This antibody fragment, a heavy-chain and light-chain variable pair, is designed against a DUF4160 domain-containing protein from Cyanobacteriota. Everything here, structures and outcomes alike, is an in silico prediction drawn from how a model judges the interface; nothing has been measured.

The target sequence, which may be one domain of a longer protein: MSKVLEDRKNNLFIYIYSDDHLPPHVHVFVGRKKSRSDKDIKISIGNDAIAPEILAAHPKIKNTDIRKAWELVADHQDELLIKWEEIHGSEKMEKGDH

The starting design, heavy chain then light chain: VH: QVQLQESGPGLVKPSETLSLTCTVSGGSITLSLQFWTWIRQSPGKGLEWIGHIGTSGNTNYNPSLKSRLTISIDTSKTQFSLKLSSVTAADTAIYYCVRVNLAIVLHIWGQGTMVTVSS VL: DIQMTQSPSSLSASVGDRVTITCQASQDSNDDLNWYQQKPGKAPKLLIYDAKTLKTGVPSRFSGSGSGTDFTFTISSLQPEDIATYFCQHGLFSRGAFGGGTKVEIK

The two are predicted to dock like this:
């Protein structure tokens, strides 16, 4: 997995896992990530027609951090999509694979 | 002034499927920080979260109900729905549809609909 | 999963009394805790979110406090219109996260 964006002001750190399935999504951590088992927020990146969506969040993550994570993804949607494609490549299956 | 209204049969026979629809008026069903939620209330279990669906169709279900549960959304009709299969008397409850908005901490509840499971 | 234990299950008090209701989470939790009021035949109504924040339009006699695992809901001076059942709820994604409720009655 790769850290692809950080917001130190809000203590948020965005990762993309190389082995994740479609749709394109990110894992957002509150604070610097120490292990794969850390608490995360899963957010679909969306595209220019579709806003990001919160897919799941660990129960101990505050609602205010979940909202800030969503805003961060929404504000950087194009950049995150580019990073997703860089990590997963331009395979034909990525649009139809569920 | 978003409003939610539950509709569906008030009486369901054991082993059949409970099917409810929530109609959303006065607002959009397509907003991304919304969690279109089902909650039920019974004398035995009190308030119980059933599950929710997001705009893209992503669902999260209560594990105790997951094997019998389907929540779906129809954005063209501004509706989301609940199907609970193989019902028993334990599923007798008032069922609420709820809009949960994470951005503005505004929870909008339907009026609730009583569903009785009886032979 | 986090379970919420709410107490008491019921109470009776006089108009003007201070009323206190508690909820305990089964594990350390953040402060994402809501308090609801439910009057007979009505859906629950959100009063307090984030443990301590009063929703706009809610009377100031209602308050919430606590953090971690121990949370408290207080009515500083009970009014006749406060007859209701009160519930705590933890988190958006926590399953089974509602307290069992507290029925408040006037003596």
């Amino acid at each position: 997995m790769s850290k692809v964006l950080e917001d130190r002001k809000n203590n948020l750190f965005i990762y993309i896992y190389s082995d994740d399935h479609l749709p394109p999504h990110v894992h957002v951590f509150v604070g610097r990530k120490k292990s794969r088992s850390d608490k995360d927020i899963k957010i679909s990146i969306g595209n220019d027609a579709i806003a990001p969506e919160i897919l799941a969040a660990h129960p101990k993550i505050k609602n205010t951090d979940i909202r800030k994570a969503w805003e961060l993804v929404a504000d950087h949607q194009d950049e995150l999509l580019i990073k997703w494609e860089e990590i997963h490549g331009s395979e034909k299956m990525e649009k139809g694979d569920h | 002034q978003v409003q939610l209204q539950e509709s569906g049969p008030g009486l369901v026979k054991p082993s059949e499927t409970l099917s409810l629809t929530c109609t959303v008026s006065g607002g959009s069903i397509t907003l991304s920080l919304q969690f279109w939620t089902w909650i039920r209330q019974s004398p035995g279990k009190g308030l119980e979260w059933i599950g929710h669906i997001g705009t893209s169709g992503n669902t999260n279900y209560n594990p105790s109900l997951k094997s019998r549960l389907t929540i779906s959304i129809d954005t063209s009709k501004t509706q989301f729905s609940l199907k609970l299969s193989s019902v028993t008397a334990a599923d007798t409850a008032i069922y609420y549809c709820v809009r949960v908005n994470l951005a503005i901490v505004l929870h909008i509840w339907g009026q609730g609909t009583m569903v009785t499971v009886s032979s | 999963d986090i379970q919420m234990t709410q107490s008491p299950s019921s109470l009776s008090a006089s108009v003007g009394d201070r009323v206190t209701i508690t909820c305990q989470a089964s594990q350390d939790s953040n402060d994402d805790l809501n308090w609801y009021q439910q009057k007979p035949g009505k859906a629950p109504k959100l009063l307090i979110y984030d443990a301590k924040t009063l929703k706009t339009g809610v009377p100031s006699r209602f308050s919430g406090s606590g953090s971690g695992t121990d949370f408290t809901f207080t009515i500083s001076s009970l009014q006749p219109e406060d007859i209701a059942t009160y519930f705590c709820q933890h988190g958006l994604f926590s399953r089974g996260a509602f307290g069992g409720g507290t029925k408040v009655e006037i003596k």

Residues are numbered sequentially along each chain, not by an antibody scheme.

The binder sits across three neighboring parts of the target: a strand running from E53 to A57, a loop from P59 to K62, and a helix carrying N63, I66, R67 and W70. The heavy chain covers the strand and part of the helix. In its first binding loop (CDR-H1), L33 rests against I54 and W70, with S32 also on W70 and F35 on I54. In CDR-H2, T55 and S56 hydrogen-bond to E53, while the side chains of N58 and N60 reach the backbone of L55. L102 in CDR-H3 lies against N63 and I66. The light chain takes the loop: in CDR-L1, D28, N30 and D32 meet residues 60 to 63, and F93 in CDR-L3 touches A57.

Each round below changes one or two residues of the current best design, called the baseline.

## Round 1: heavy-chain T55H

The T55H variant is predicted to bind the target better, and it becomes the baseline. Position 55 sits in CDR-H2, facing the start of the target's strand. Threonine makes one hydrogen bond there, from its backbone to E53. Histidine keeps that bond, adds one from its side chain to the backbone of A51, and lies against E53. A likely reason is that the longer, polar ring reaches a partner threonine cannot.

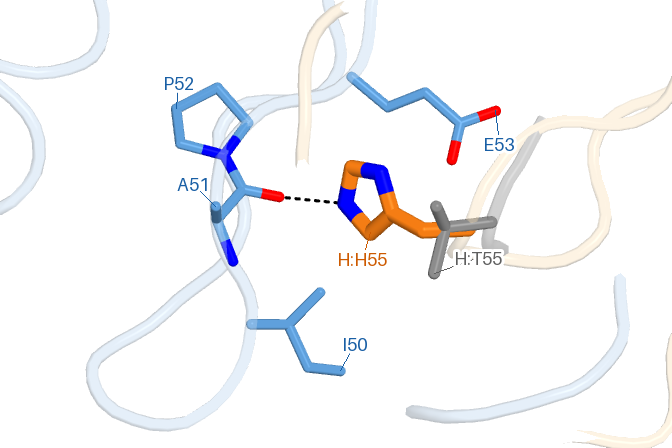
Heavy-chain T55H beside target residues I50, A51, P52 and E53, with the old side chain in gray, the new one in orange and the target in blue. Here and below, any dashes link polar atoms that lie close in one sampled model; the text follows the consensus of the predictions, so the two can differ.

## Round 2: light-chain L92K

Our calculations indicate that L92K disfavors complex formation with the target, so the baseline stands. L92, in CDR-L3, has no lasting contact with the target. Lysine finds several: its side chain hydrogen-bonds to the backbones of P59 and I61 and rests on P59, while neighboring G91 gains a backbone bond to N63. More contacts do not bring a better prediction. One possible reason is charge, since the new lysine arrives near the target's own K60 and K62, and like charges repel.

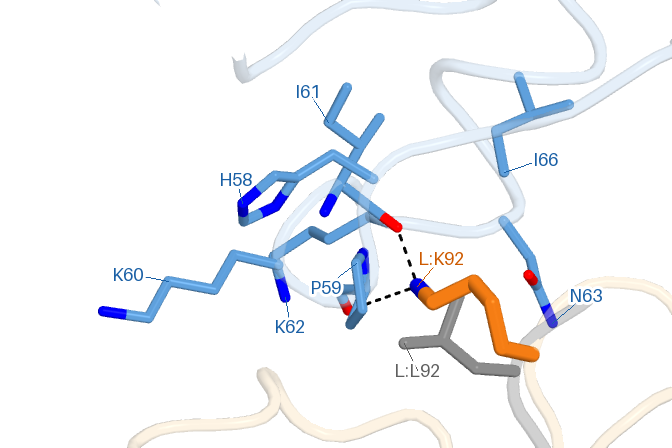
Light-chain L92K beside target residues H58, P59, K60, I61, K62, N63 and I66.

## Round 3: light-chain F93W

The F93W variant is thought to leave this binder better able to bind the target, and the mutation is carried forward. In the baseline, F93 fills a nonpolar patch formed by I54, A56, A57 and I66. Tryptophan covers the same four residues. The gain comes even though light-chain D32 gives up its contacts with N63's backbone. Tryptophan's larger aromatic surface probably suits this greasy patch better, though the list of contacts alone would not reveal it.

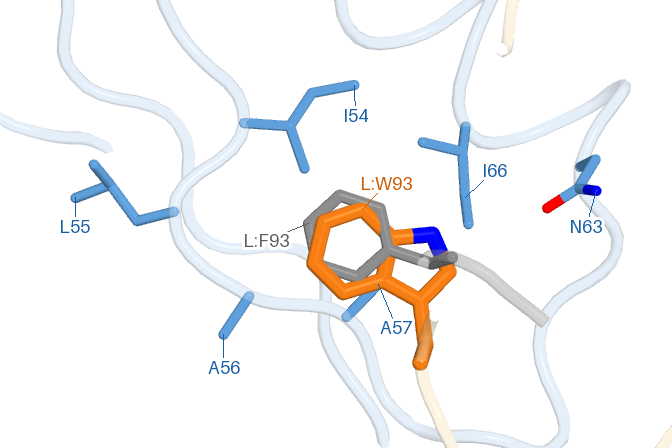
Light-chain F93W beside target residues I54, L55, A56, A57, N63 and I66.

## Round 4: light-chain N30L

The N30L variant is predicted to bind the target far worse, and it is set aside. N30 lies in CDR-L1, where its side chain hydrogen-bonds to the backbones of P59 and I61 and also rests on K60 and I61. Leucine still lies against K60 and I61, and adds K62, but both hydrogen bonds vanish. The inference is simple: a hydrocarbon side chain cannot replace asparagine's polar contacts with this loop.

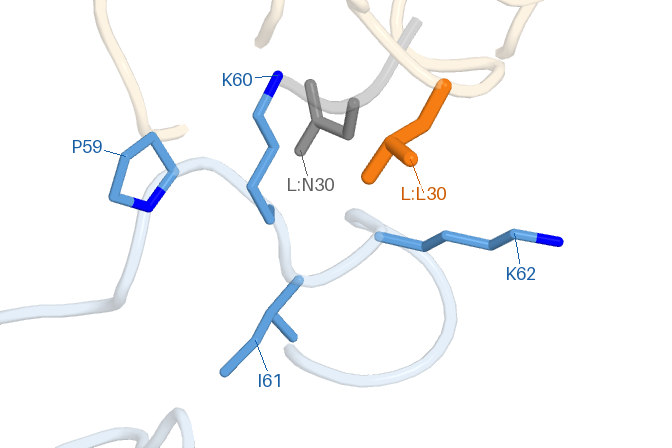
Light-chain N30L beside target residues P59, K60, I61 and K62.

## Round 5: heavy-chain L102F with light-chain D32H

Our calculations indicate that L102F and D32H together strongly disfavor complex formation with the target, and the baseline is unchanged. In CDR-H3, phenylalanine extends the reach of L102 from N63 to I54, I66 and R67, keeping a backbone bond to R67. In CDR-L1, histidine loses D32's hydrogen bond to N63 and bonds instead to the backbones of P59 and I61. Nearby, N30 trades its bond to P59's backbone for one to K60's, and heavy-chain N60 loses its bond to L55. The heavy-chain contacts at 102 look richer and the light-chain ones look rearranged, but this pair cannot show which mutation is responsible.

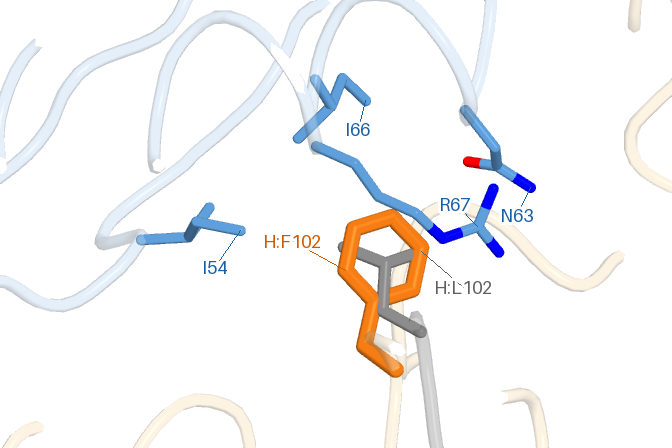
Heavy-chain L102F beside target residues I54, N63, I66 and R67.

## Round 6: heavy-chain A103L with light-chain G91M

The variant carrying A103L and G91M is thought to leave this binder less able to bind the target, so neither mutation is kept. A103, in CDR-H3, only grazes R67, whereas leucine lies firmly against it. G91, in CDR-L3, has no lasting contact, and methionine makes only a slight one with N63. Light-chain D32 also swaps its bond to N63's side chain for one to its backbone. These contacts do not explain the decline, and the two mutations remain entangled.

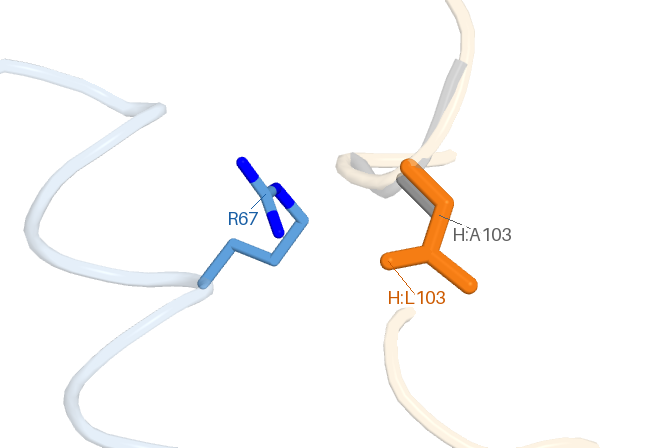
Heavy-chain A103L beside target residue R67.

## Round 7: heavy-chain L33S with light-chain N30Y

The variant with L33S and N30Y is predicted to bind the target far worse, and the baseline stays. L33 rests on I54 and W70; the small, polar serine makes no lasting contact with either. Tyrosine at 30 loses asparagine's hydrogen bonds to P59 and I61 and touches only K62. Elsewhere, heavy-chain H55 loses A51, while L102, A103 and I104 pick up new contacts on the helix. Losing nonpolar cover on one side and polar bonds on the other plausibly hurts, but the shares cannot be separated.

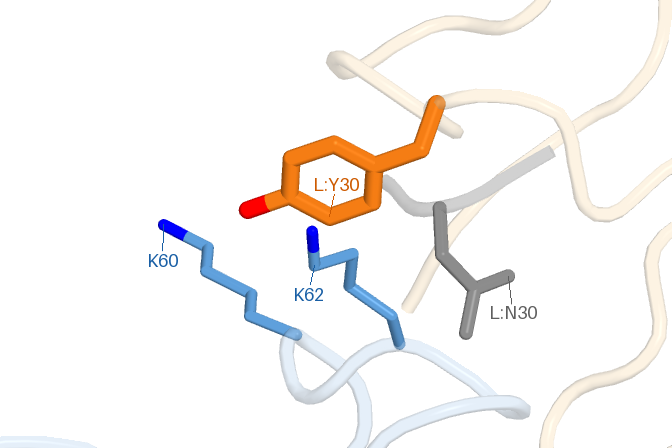
Light-chain N30Y beside target residues K60 and K62, with the old binder laid onto the new pose.

## Round 8: heavy-chain L33F with heavy-chain G54T

Our calculations indicate that L33F and G54T together strongly disfavor complex formation with the target, and both are dropped. L33 bridges I54 and W70, while G54, in CDR-H2, just reaches E53. The model cannot settle on a reliable arrangement for the altered complex, so there are no new contacts to interpret. Both replacements are bulkier, and crowding is possible, but it remains a guess.

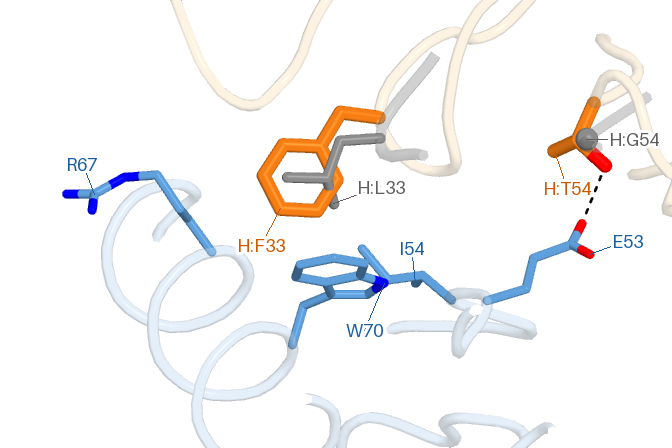
Heavy-chain L33F and G54T beside target residues E53, I54, R67 and W70.

## Round 9: heavy-chain N60Y with light-chain S94Q

The variant with N60Y and S94Q is thought to leave this binder far less able to bind the target, so the baseline holds. N60, in CDR-H2, hydrogen-bonds through its side chain to the backbone of L55. S94, in CDR-L3, sits at the edge of P59. Again the modelled complex is too uncertain to read. Tyrosine is much larger than asparagine and may not fit beside the strand, but the pair does not isolate its effect.

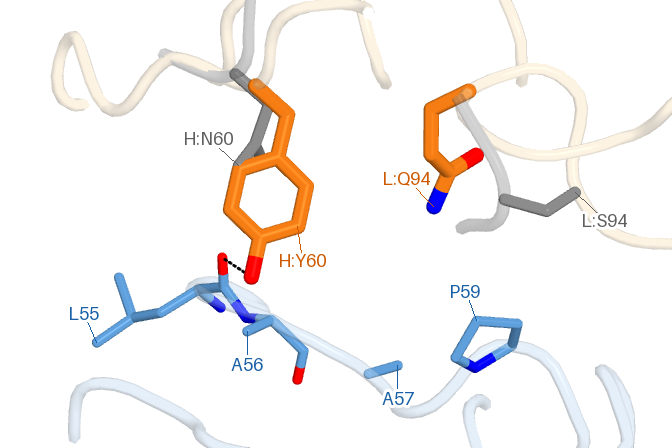
Heavy-chain N60Y and light-chain S94Q beside target residues L55, A56, A57 and P59.

## Round 10: heavy-chain G57R with light-chain S94L

The variant with G57R and S94L is predicted to bind the target far worse, and neither mutation is kept. G57 lies near E53, so a positively charged arginine might seem well placed, yet it makes no lasting contact; nor does leucine at 94. Meanwhile light-chain N30 loses its bonds to the backbones of P59 and I61, and W93 loses A57. Light-chain Q27 gains K60, but this apparently does not compensate. Which mutation causes the shift is unclear.

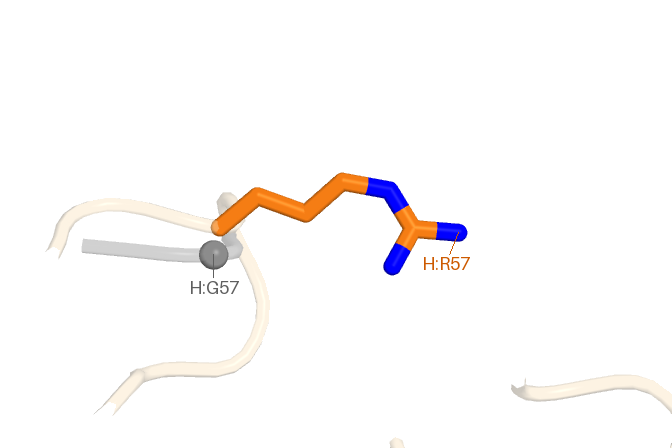
Heavy-chain G57R, with no target residue close enough to be drawn.

## Round 11: light-chain S94Q

Our calculations indicate that S94Q disfavors complex formation with the target, and the baseline remains. This mutation now stands alone. Serine's slight contact with P59 disappears, and glutamine finds no lasting replacement. So small a change in contacts hardly explains the result; perhaps a longer polar side chain gains nothing beside a proline.

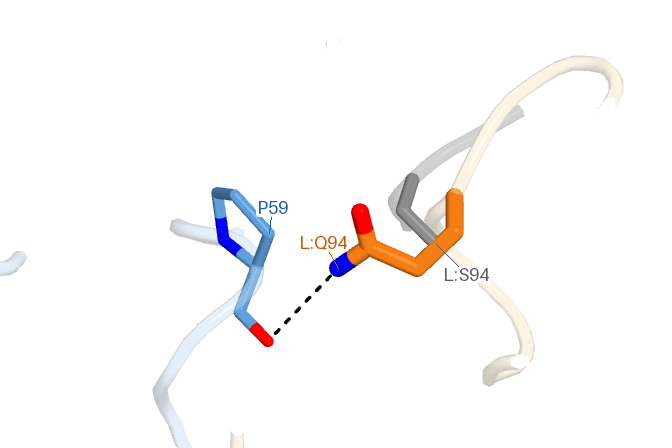
Light-chain S94Q beside target residue P59.

## Round 12: heavy-chain S56T with heavy-chain L102F

The variant with S56T and L102F is thought to leave this binder better able to bind the target, and both mutations join the baseline. At 56, threonine keeps both of serine's hydrogen bonds to E53, one from the backbone and one from the side chain, and also rests against E53. At 102, phenylalanine again spreads from N63 to I54, I66 and R67 while holding its backbone bond to R67. The larger nonpolar ring plausibly suits this surface, but the credit belongs to the pair.

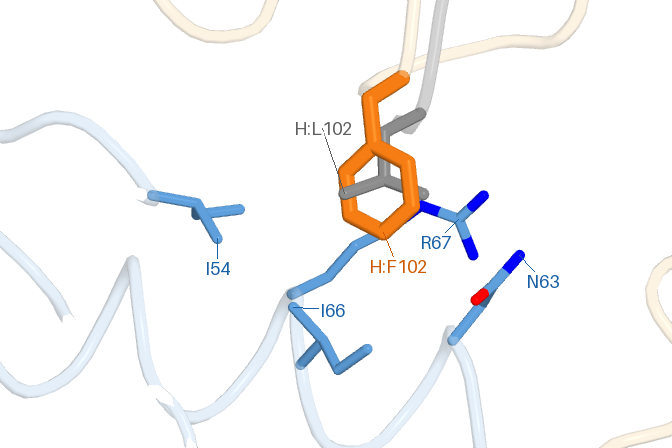
Heavy-chain L102F beside target residues I54, N63, I66 and R67.

## Round 13: light-chain D32H

The D32H variant is predicted to bind the target far worse, and it is not carried forward. Tested alone, with F102 already in place, it shows that this replacement is costly by itself. Aspartate's hydrogen bond to N63 and its packing there are gone. Histidine bonds to the backbones of P59 and I61, the very partners N30 loses. The likely lesson is that histidine duplicates N30's role instead of filling aspartate's.

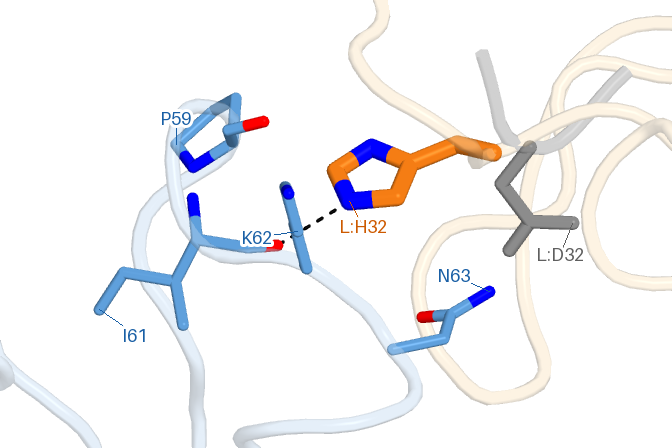
Light-chain D32H beside target residues P59, I61, K62 and N63.

## Round 14: light-chain N30L with light-chain L92N

Our calculations indicate that N30L and L92N together disfavor complex formation with the target, so the baseline stands. N30 now bonds to the loop through both backbone and side chain, and to N63 as well. Leucine keeps only packing, against K60, I61 and K62. Asparagine at 92 gains contact with P59. As in round 4, the loss of polar bonds at 30 is the plausible cause, although L92N's share is unknown.

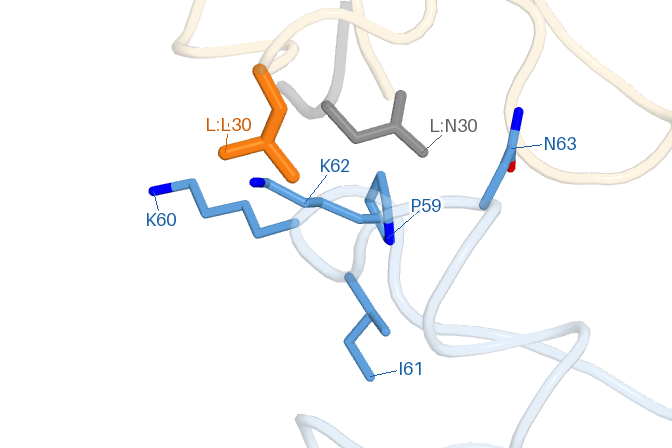
Light-chain N30L beside target residues P59, K60, I61, K62 and N63.

## Round 15: heavy-chain A103L with light-chain S94Q

The variant with A103L and S94Q is thought to leave this binder far less able to bind the target, and neither is adopted. Leucine at 103 lies against R67, and glutamine at 94 now rests on P59, where serine only brushed it. Both positions gain contact, so the contacts do not account for the fall.

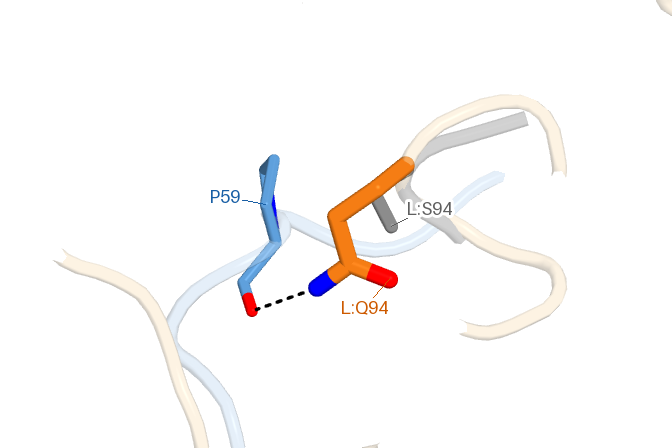
Light-chain S94Q beside target residue P59.

## The final design

The best design carries heavy-chain T55H, S56T and L102F with light-chain F93W. It is predicted to bind far better than the starting design, through a confidently modelled interface.

The final sequence, heavy chain then light chain: VH: QVQLQESGPGLVKPSETLSLTCTVSGGSITLSLQFWTWIRQSPGKGLEWIGHIGHTGNTNYNPSLKSRLTISIDTSKTQFSLKLSSVTAADTAIYYCVRVNFAIVLHIWGQGTMVTVSS VL: DIQMTQSPSSLSASVGDRVTITCQASQDSNDDLNWYQQKPGKAPKLLIYDAKTLKTGVPSRFSGSGSGTDFTFTISSLQPEDIATYFCQHGLWSRGAFGGGTKVEIK

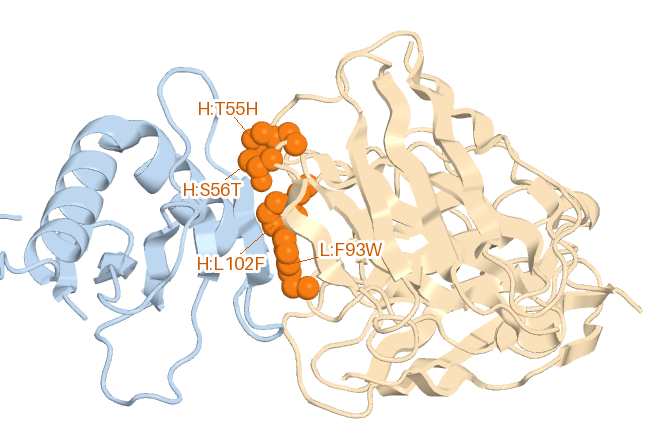
The whole final complex, with the target in pale blue, the binder in pale orange and the side chains that differ from the start as orange spheres.

## What this target wants from a binder

The predictions favor matching each part of the surface with its own chemistry. The nonpolar patch of I54, A56, A57 and I66 favors a large aromatic side chain: light-chain W93 improves on phenylalanine in a test of its own. Heavy-chain F102 reaches I54 and I66 from the other chain, but its gain arrives together with S56T. Heavy-chain L33 covers I54 and W70; both replacements, serine and phenylalanine, fail in company with other mutations, so keeping leucine is sensible but not proven.

The polar edges call for hydrogen bonds. Heavy-chain H55 and T56 serve A51 and E53, and N58 and N60 hold the backbone of L55. On the light chain, N30 should stay asparagine to satisfy the P59 to I61 loop: leucine fails alone, and both leucine and tyrosine fail in pairs. D32 should stay aspartate to hold N63, since histidine fails both alone and in a pair.

Some things are best avoided. A lysine at light-chain 92, near the target's own lysines, is disfavored. Glutamine at light-chain 94 is disfavored alone and in both pairs that contain it, and leucine there also fails in a pair. Leucine at heavy-chain 103 fails in two pairs, despite touching R67. Added contacts, then, are no guarantee: the predictions favor side chains whose size, charge and polarity suit the surface they meet.